Stepwise edits to a nanobody against a DUF3107 family protein

The target was a DUF3107 family protein from an Actinomycetes bacterium: MATKKSAETSRIEIRVSVTDSAREIVLESDTTRDEIIAAMNVAMNENSPLILTDHRGRQVIIPASKIGFVEITPPTERKVGFATL

The starting design was a 117-residue nanobody: QVQLQESGGGLVEAGGSLRLSCLGSGLNFNLLIVGWFRQAPGKEREFVASIFIKVGVGNYADSVKGRFTISRDNAKNTVYLQMSSLKPEDTAVYYCAGDSESEDLVWGQGTQVTVSS

The predicted pose of the binder on its target:
């Protein structure tokens, strides 16, 4: 069990702007960019919630009407000054 | 290469109007969503409005609902932000951003909007 197979190869940062808060929702996810884009398309085309799962399994559920923007940051552009732990 | 270019910023009195434009350029560019953001001095960047290109649905931050309208002209590859009833609090650099199905997020260079009393 000690190998880094596929689950960690490309952890992304997802930053979601919502219409009813100035505060962005920020999460790290093992989901691929293509999966996020597909989920956004479904949410907007069907007026259904966007469900995002972070790398710890926590879910964020955002009604389609409250999605402002979804920013996907590749691993090499991780925000340096945000959380340097 | 693929770029977004904002225009239409300037100085306007409170209560006035401006229309910002976000022009996309490049080949094979299939935008999914275009958003407007703004950043005032000493503050974090904040979401203003967005439009989902295929369905034409706009979403707005609560602070601008009823005053701002986002629209698109796909023939011109341009997204507009019509700003009305402007307040000094709307003073900021405004940026457009585009997310596509096949390419990383693209940001414009920003356009200054200054609302004076």
């Amino acid at each position: 069990m000690a190998t880094k197979k596929s689950a960690e190869t490309s952890r992304i940062e997802i930053r979601v702007s919502v219409t009813d808060s100035a505060r962005e929702i920020v999460l790290e996810s093992d989901t691929t960019r293509d999966e996020i884009i597909a989920a956004m398309n479904v949410a907007m085309n069907e007026n259904s919630p966007l469900i995002l799962t972070d790398h710890r399994g926590r879910q964020v559920i955002i009604p389609a009407s409250k999605i402002g923007f979804v920013e996907i940051t590749p691993p090499t552009e991780r925000k340096v000054g945000f959380a340097t732990l | 290469q693929v770029q977004l270019q904002e225009s239409g910023g300037g100085l306007v009195e409170a209560g006035g109007s401006l229309r910002l434009s976000c022009l996309g350029s490049g080949l094979n560019f299939n935008l999914l969503i275009v958003g407007w953001f703004r950043q005032a001095p000493g503050k974090e960047r904040e979401f203003v409005a967005s439009i989902f290109i295929k369905v034409g649905v706009g979403n707005y931050a609560d602070s601008v609902k009823g005053r701002f309208t986002i629209s698109r002209d796909n023939a011109k590859n341009t997204v507009y932000l019509q700003m009305s009833s402007l307040k000094p609090e709307d003073t900021a650099v405004y940026y457009c951003a585009g997310d596509s199905e096949s390419e990383d997020l693209v940001w414009g260079q920003g356009t200054q909007v200054t609302v004076s009393s």

The site combined the target's helical residues Arg33, Ile37, Met40 and Met44 with strands bearing Ser17, Gly68, Phe69 and Glu71. The nanobody met it with both its framework and its three binding loops, CDR1 to CDR3. Numbering was sequential along each chain, without an antibody scheme. Below, edited residues belong to the nanobody and their contact partners to the target. All structures and effects on binding came from computation, not experiment.

The first step put arginine in place of both Ser50 and Ser102, and phenylalanine in place of Asp104. Ser50, in CDR2, had hydrogen-bonded to the Gly68 backbone, while the two CDR3 residues had grazed Arg33. Predicted binding under these edits was greatly impaired. No reliable pose emerged, possibly because arginine was too long for a position so near the target's backbone.

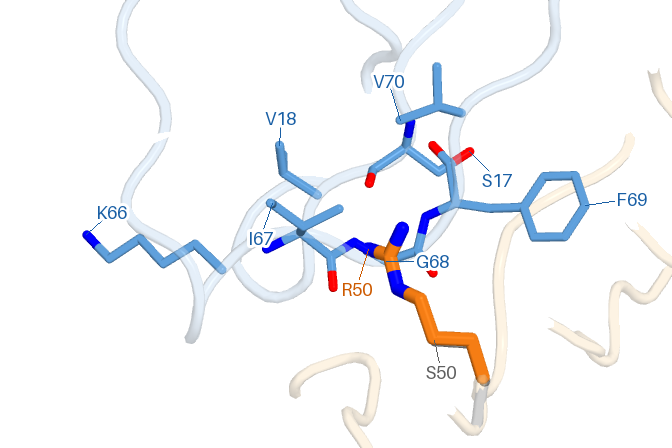
Arginine (orange) in place of Ser50 (gray), overlaid on the earlier pose, with target Ile67, Gly68 and Phe69 in blue. Throughout, dashed lines are the polar contacts of just the one model drawn; the description keeps to bonds found in a majority of the models.

The second step put alanine in place of Ser50 and methionine in place of Asn59, CDR2 residues that had hydrogen-bonded to the backbone of Gly68 and Ile67, respectively. When these edits entered the starting design, modelled binding was severely weakened. The pose became uncertain, plausibly because neither new side chain could supply those bonds.

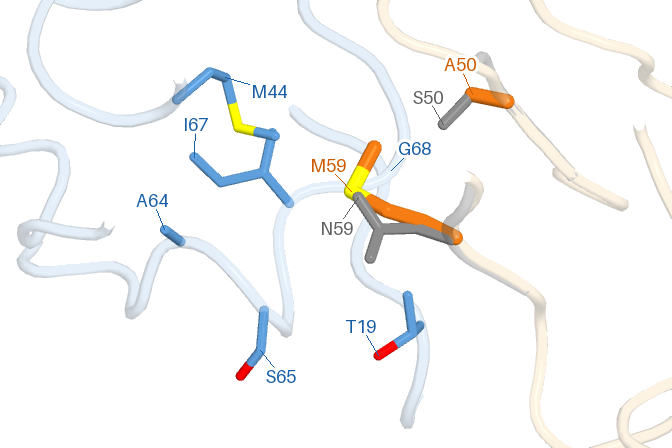
Methionine at 59 and alanine at 50, overlaid near target Ile67 and Gly68.

The third step put leucine in place of Phe52, which had rested against Met44 from CDR2, and glycine in place of Glu103, whose backbone had bonded to Arg33 from CDR3. On computed evidence, the pair seemed to hurt binding. Without a dependable pose, contacts could not explain why.

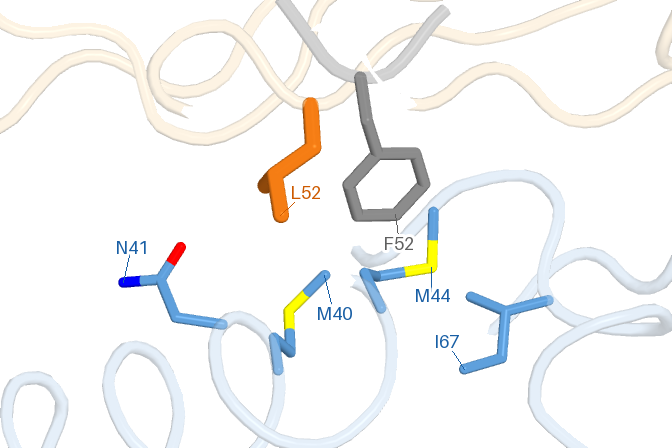
Leucine in place of Phe52, near target Met40 and Met44.

The fourth step paired leucine in place of Phe52, the Met44 contact, with tyrosine in place of Glu101, which had touched Ile37 and bonded through its backbone to Arg33. These edits made for a worse predicted binder. The complex was not confidently placed, and neither edit could be singled out.

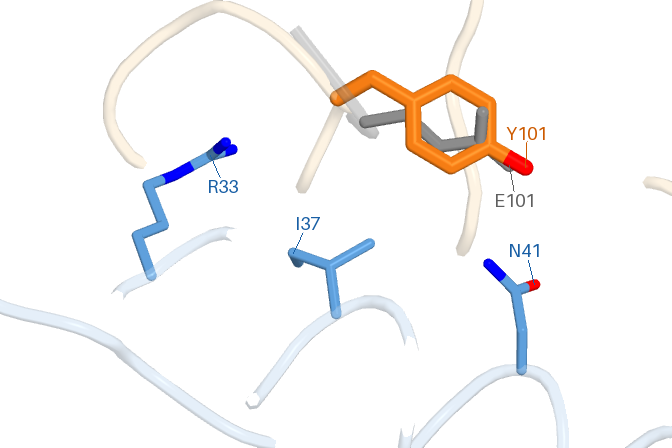
Tyrosine in place of Glu101, overlaid near target Arg33 and Ile37.

The fifth step put phenylalanine in place of Asn59, isoleucine in place of Asp99 and asparagine in place of Ser100. Asn59 had bonded to the Ile67 backbone. In CDR3, Asp99 had lain against Phe69 and formed a salt bridge with Arg33, which the Ser100 backbone also engaged. Computed binding was greatly impaired, with no trustworthy pose. An aromatic ring at 59 could not keep the backbone bond, which may have contributed.

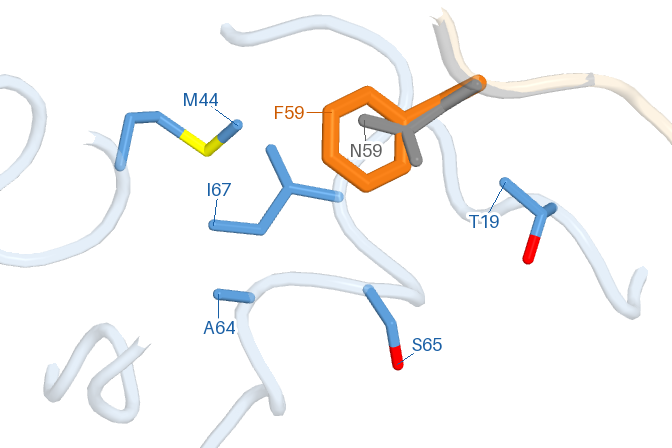
Phenylalanine in place of Asn59, overlaid near target Ala64 and Ile67.

The sixth step, still from the starting design, put serine in place of Val55, a CDR2 residue that had brushed Asn45, and leucine in place of Asp99, the partner of Arg33 and Phe69. When these edits were introduced, predicted binding improved, giving a new best design so far. Ser55 made no lasting contact, but Leu99 settled against Ile37 and Met40. Covering this hydrophobic patch was probably worth more than the salt bridge.

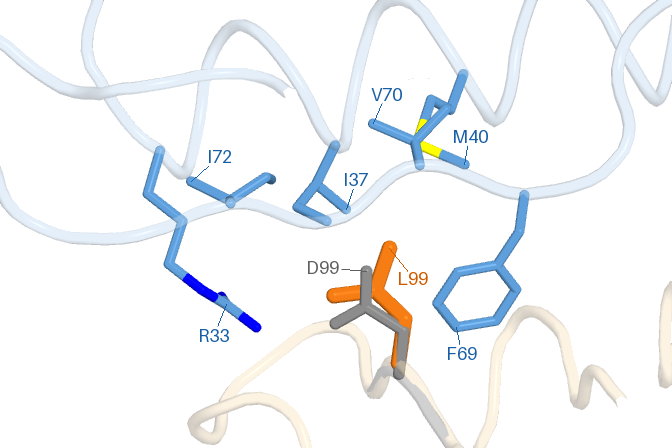
Leucine in place of Asp99, among target Arg33, Ile37, Met40 and Phe69.

The seventh step put leucine in place of both Ile33, which had touched Phe69 from CDR1, and Phe52, which had touched Met44. In the model, the pair seemed to help binding, and both edits were kept. Leu33 reached Met40, Met44 and Phe69, while Leu52 retained Met44. Binder Ser55 gained a hydrogen bond to Asn45, and binder Asn59 one to the Ala64 backbone, although Ala97 lost its contact with target Phe69 and Leu99 with target Ile37. Since leucine at 52 had appeared in two losing variants, its value probably depended on the accompanying residues.

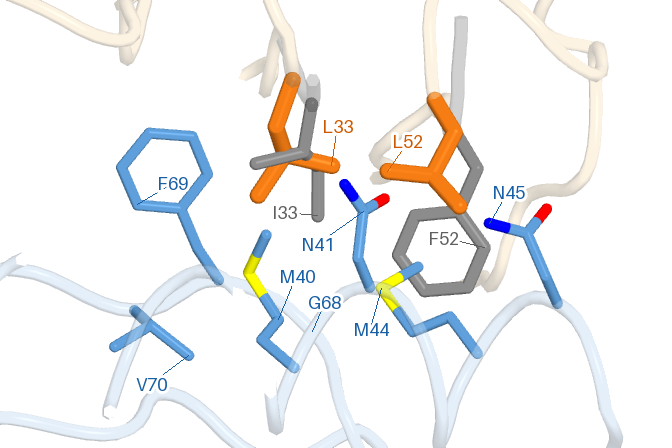
Leucines at 33 and 52, near target Met40, Met44 and Phe69.

The eighth step put alanine in place of Leu52 and aspartate in place of Ser55, the partners of Met44 and Asn45. This made for a much worse predicted binder, with no settled pose. Alanine was probably too short to cover Met44, though the added charge may also have mattered.

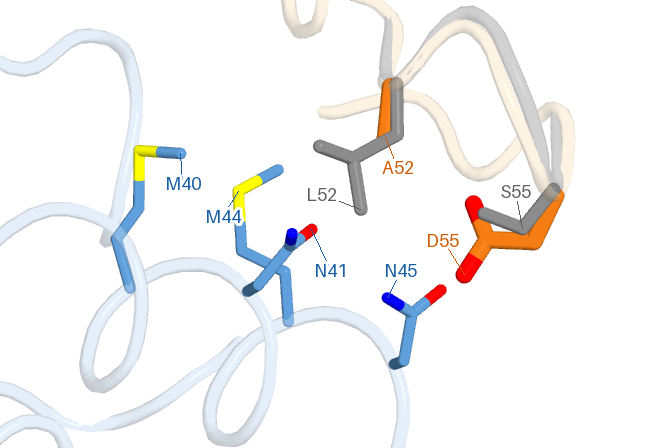
Alanine at 52 and aspartate at 55, overlaid near target Met44 and Asn45.

The ninth step put asparagine in place of Lys54, glycine in place of Glu103 and threonine in place of Leu105. Lys54, in CDR2, had lacked a steady partner; in CDR3, the Glu103 backbone had bonded to Arg33, and Leu105 had lain against Phe69 and Glu71. Modelled binding under these edits was improved, and all three were carried forward. Asn54 stayed free, Gly103 skimmed Ile37 and Ile72, and Thr105 kept both contacts. Binder Leu32, Phe37 and Ala97 gained packing against target Met40, Ser17 and Phe69, respectively, while binder Ser100 and Glu101 lost their backbone bonds to Arg33. A more flexible CDR3 may have let the surfaces fit more closely.

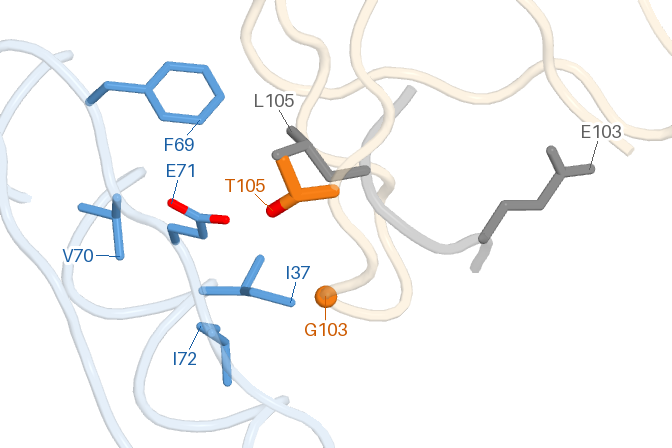
Threonine at 105 and glycine at 103, near target Ile37, Phe69, Glu71 and Ile72.

The tenth step put serine in place of the unengaged Asn54, valine in place of Leu99, which had touched Met40 and Phe69, and isoleucine in place of Thr105, which had touched Phe69 and Glu71. When these entered the best design so far, computed binding was sharply weakened. Contacts at 54 and 105 were unchanged, but Val99 reached only Phe69, suggesting that losing Met40 was costly.

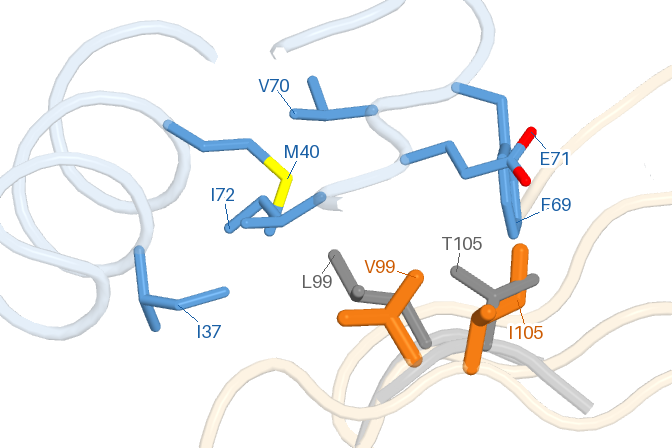
Valine at 99 and isoleucine at 105, near target Met40, Phe69 and Glu71.

The eleventh step put asparagine in place of Ser50, bonded to the Gly68 backbone, and tyrosine in place of Gly98, a CDR3 residue at the edge of Phe69. The pair seemed to hurt predicted binding. Asn50 bonded to the backbone of both Ile67 and Gly68, Tyr98 only grazed Phe69, and binder Glu46 met target Ala22. These contacts did not account for the loss.

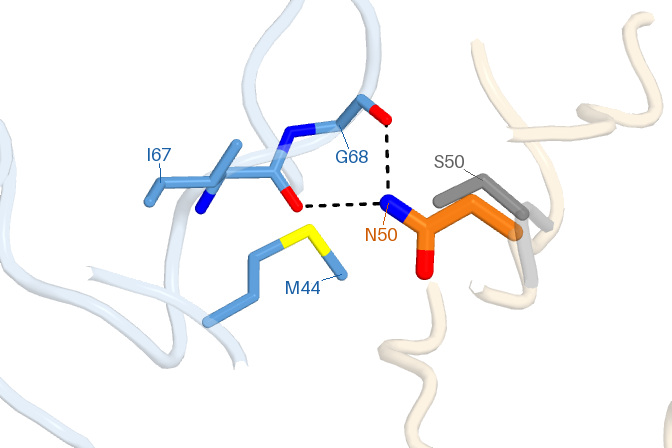
Asparagine in place of Ser50, near target Ile67 and Gly68.

The twelfth step put glutamine in place of Asn59, asparagine in place of Gly98 and glycine in place of Ser102. Asn59 had bonded to the Ala64 and Ile67 backbone and touched Ser65; Gly98 had brushed Phe69, and Ser102 had brushed Arg33 and Ile37. Together they made for a far worse modelled binder. Gln59 lay against Ile51, outside the original site, and neither CDR3 replacement held a contact. Binder Leu32 lost Met40, and binder Leu99 lost Phe69, suggesting that the nanobody had shifted.

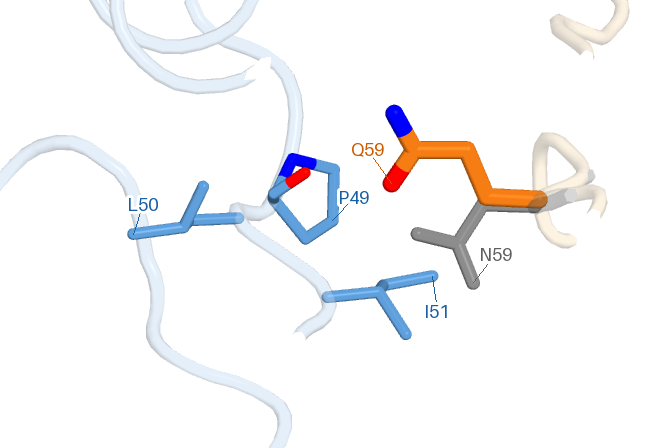
Glutamine in place of Asn59, with the old binder laid onto the new pose, near target Pro49, Leu50 and Ile51.

The thirteenth step again put glutamine in place of Asn59, now with aspartate in place of Ser102 and glutamate in place of Leu32, the CDR1 neighbour of Met40. Predicted binding was essentially preserved, and the edits were not adopted. Gln59 bonded to the backbone of Ala64, Ser65 and Ile67, Glu32 touched Ile37 and bonded to Asn41, and the Asp102 backbone engaged Arg33. These gains perhaps offset lost packing, including that of binder Leu99 on Phe69. Glutamine at 59 was thus tolerable in this combination.

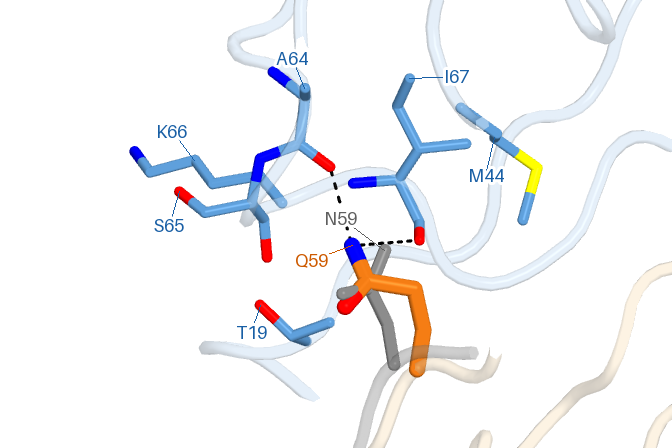
Glutamine in place of Asn59, near target Ala64, Ser65 and Ile67.

The fourteenth step put phenylalanine in place of Leu52, which had covered Met44, and lysine in place of Leu99, which had spanned Met40 and Phe69. When these were introduced, expected binding was greatly weakened and the pose became unreliable. A charge in the hydrophobic patch was a plausible cause, consistent with the earlier gain when aspartate left position 99.

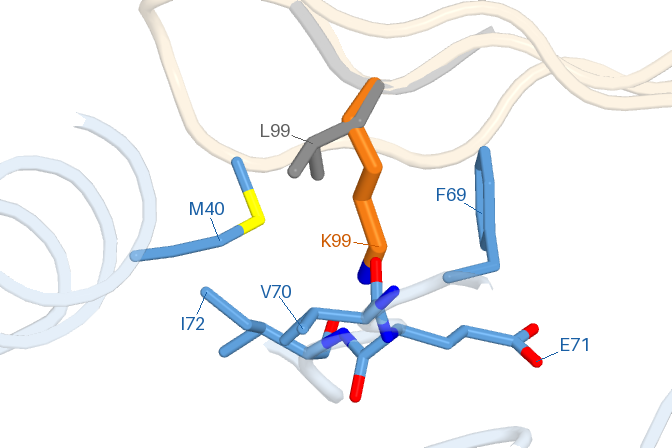
Lysine in place of Leu99, overlaid near target Met40 and Phe69.

The fifteenth step edited the same contacts, with glycine in place of Leu52 and phenylalanine in place of Leu99. By computation, this seemed to hurt binding badly. No convincing pose remained; glycine offered Met44 no side chain, and the rigid ring may have fitted poorly at 99.

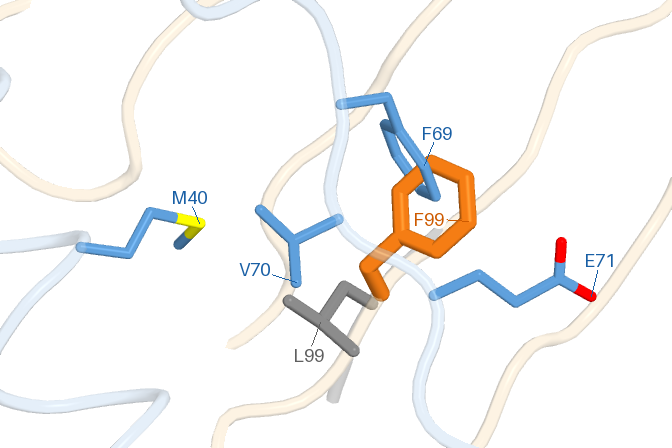
Phenylalanine in place of Leu99, overlaid near target Met40 and Phe69.

The sixteenth step put glutamine in place of Leu33, which had touched Met40, Met44 and Phe69, and tyrosine in place of Asn59, bonded to the Ala64 and Ile67 backbone. This made for a worse predicted binder. Gln33 kept Phe69 and bonded to the Gly68 and Val70 backbone, while Tyr59 lay against Met44. Binder Leu99 and Thr105 gained contacts with Ile72, and binder Trp107 with Glu71, but Ser55 lost its bond to target Asn45. The additions apparently did not repay the lost methionine packing at 33 and backbone bonds at 59.

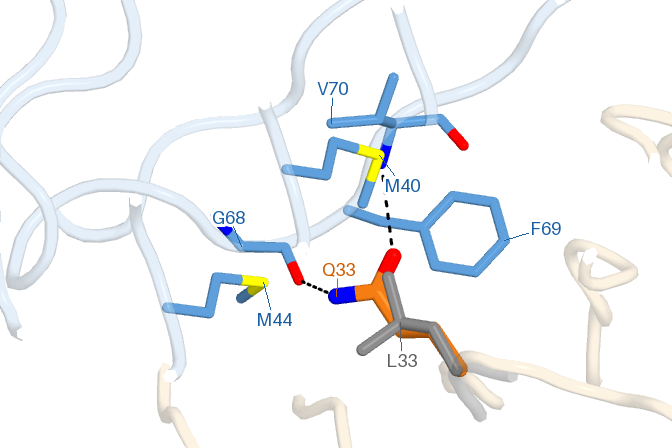
Glutamine in place of Leu33, among target Met40, Met44, Gly68, Phe69 and Val70.

The best design overall came from the ninth step and was predicted to bind far better than the start, with a confidently modelled interface. It carried Leu33, Leu52, Asn54, Ser55, Leu99, Gly103 and Thr105: QVQLQESGGGLVEAGGSLRLSCLGSGLNFNLLLVGWFRQAPGKEREFVASILINSGVGNYADSVKGRFTISRDNAKNTVYLQMSSLKPEDTAVYYCAGLSESGDTVWGQGTQVTVSS

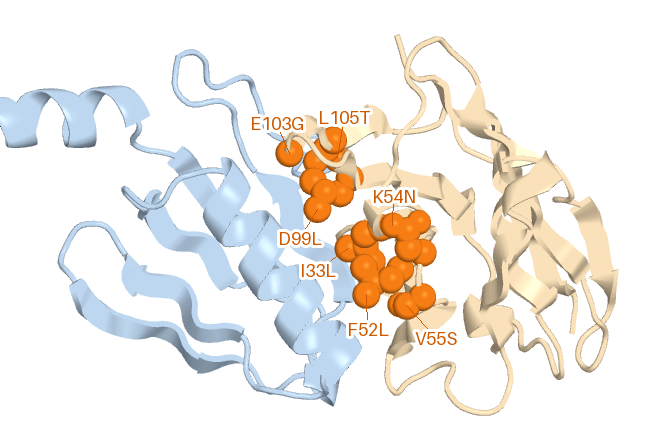
The final complex, with the target pale blue, the binder pale orange and side chains differing from the start as orange spheres.

Overall, the predictions favored covering target Met40, Met44 and Phe69 with leucines at binder positions 32, 33, 52 and 99, supported on the strands by binder Phe37, Phe47, Ala97 and Thr105. They also favored polar side chains facing the target's backbone: serine at 50 for Gly68, and an amide at 59 for Ala64 and Ile67. Around this core, binder Ser55 bonded to target Asn45, binder Asp62 paired backbones with target Thr19, and salt bridges joined binder Arg45 to target Glu24 and Glu71, and binder Asp104 to target Arg33. Because edits always came together, single-position lessons remained inferences. Within that limit, the predictions argued against replacing Ser50, nonpolar or aromatic residues at 59, glutamine at 33, very small residues at 52, and charged, beta-branched or aromatic residues at 99.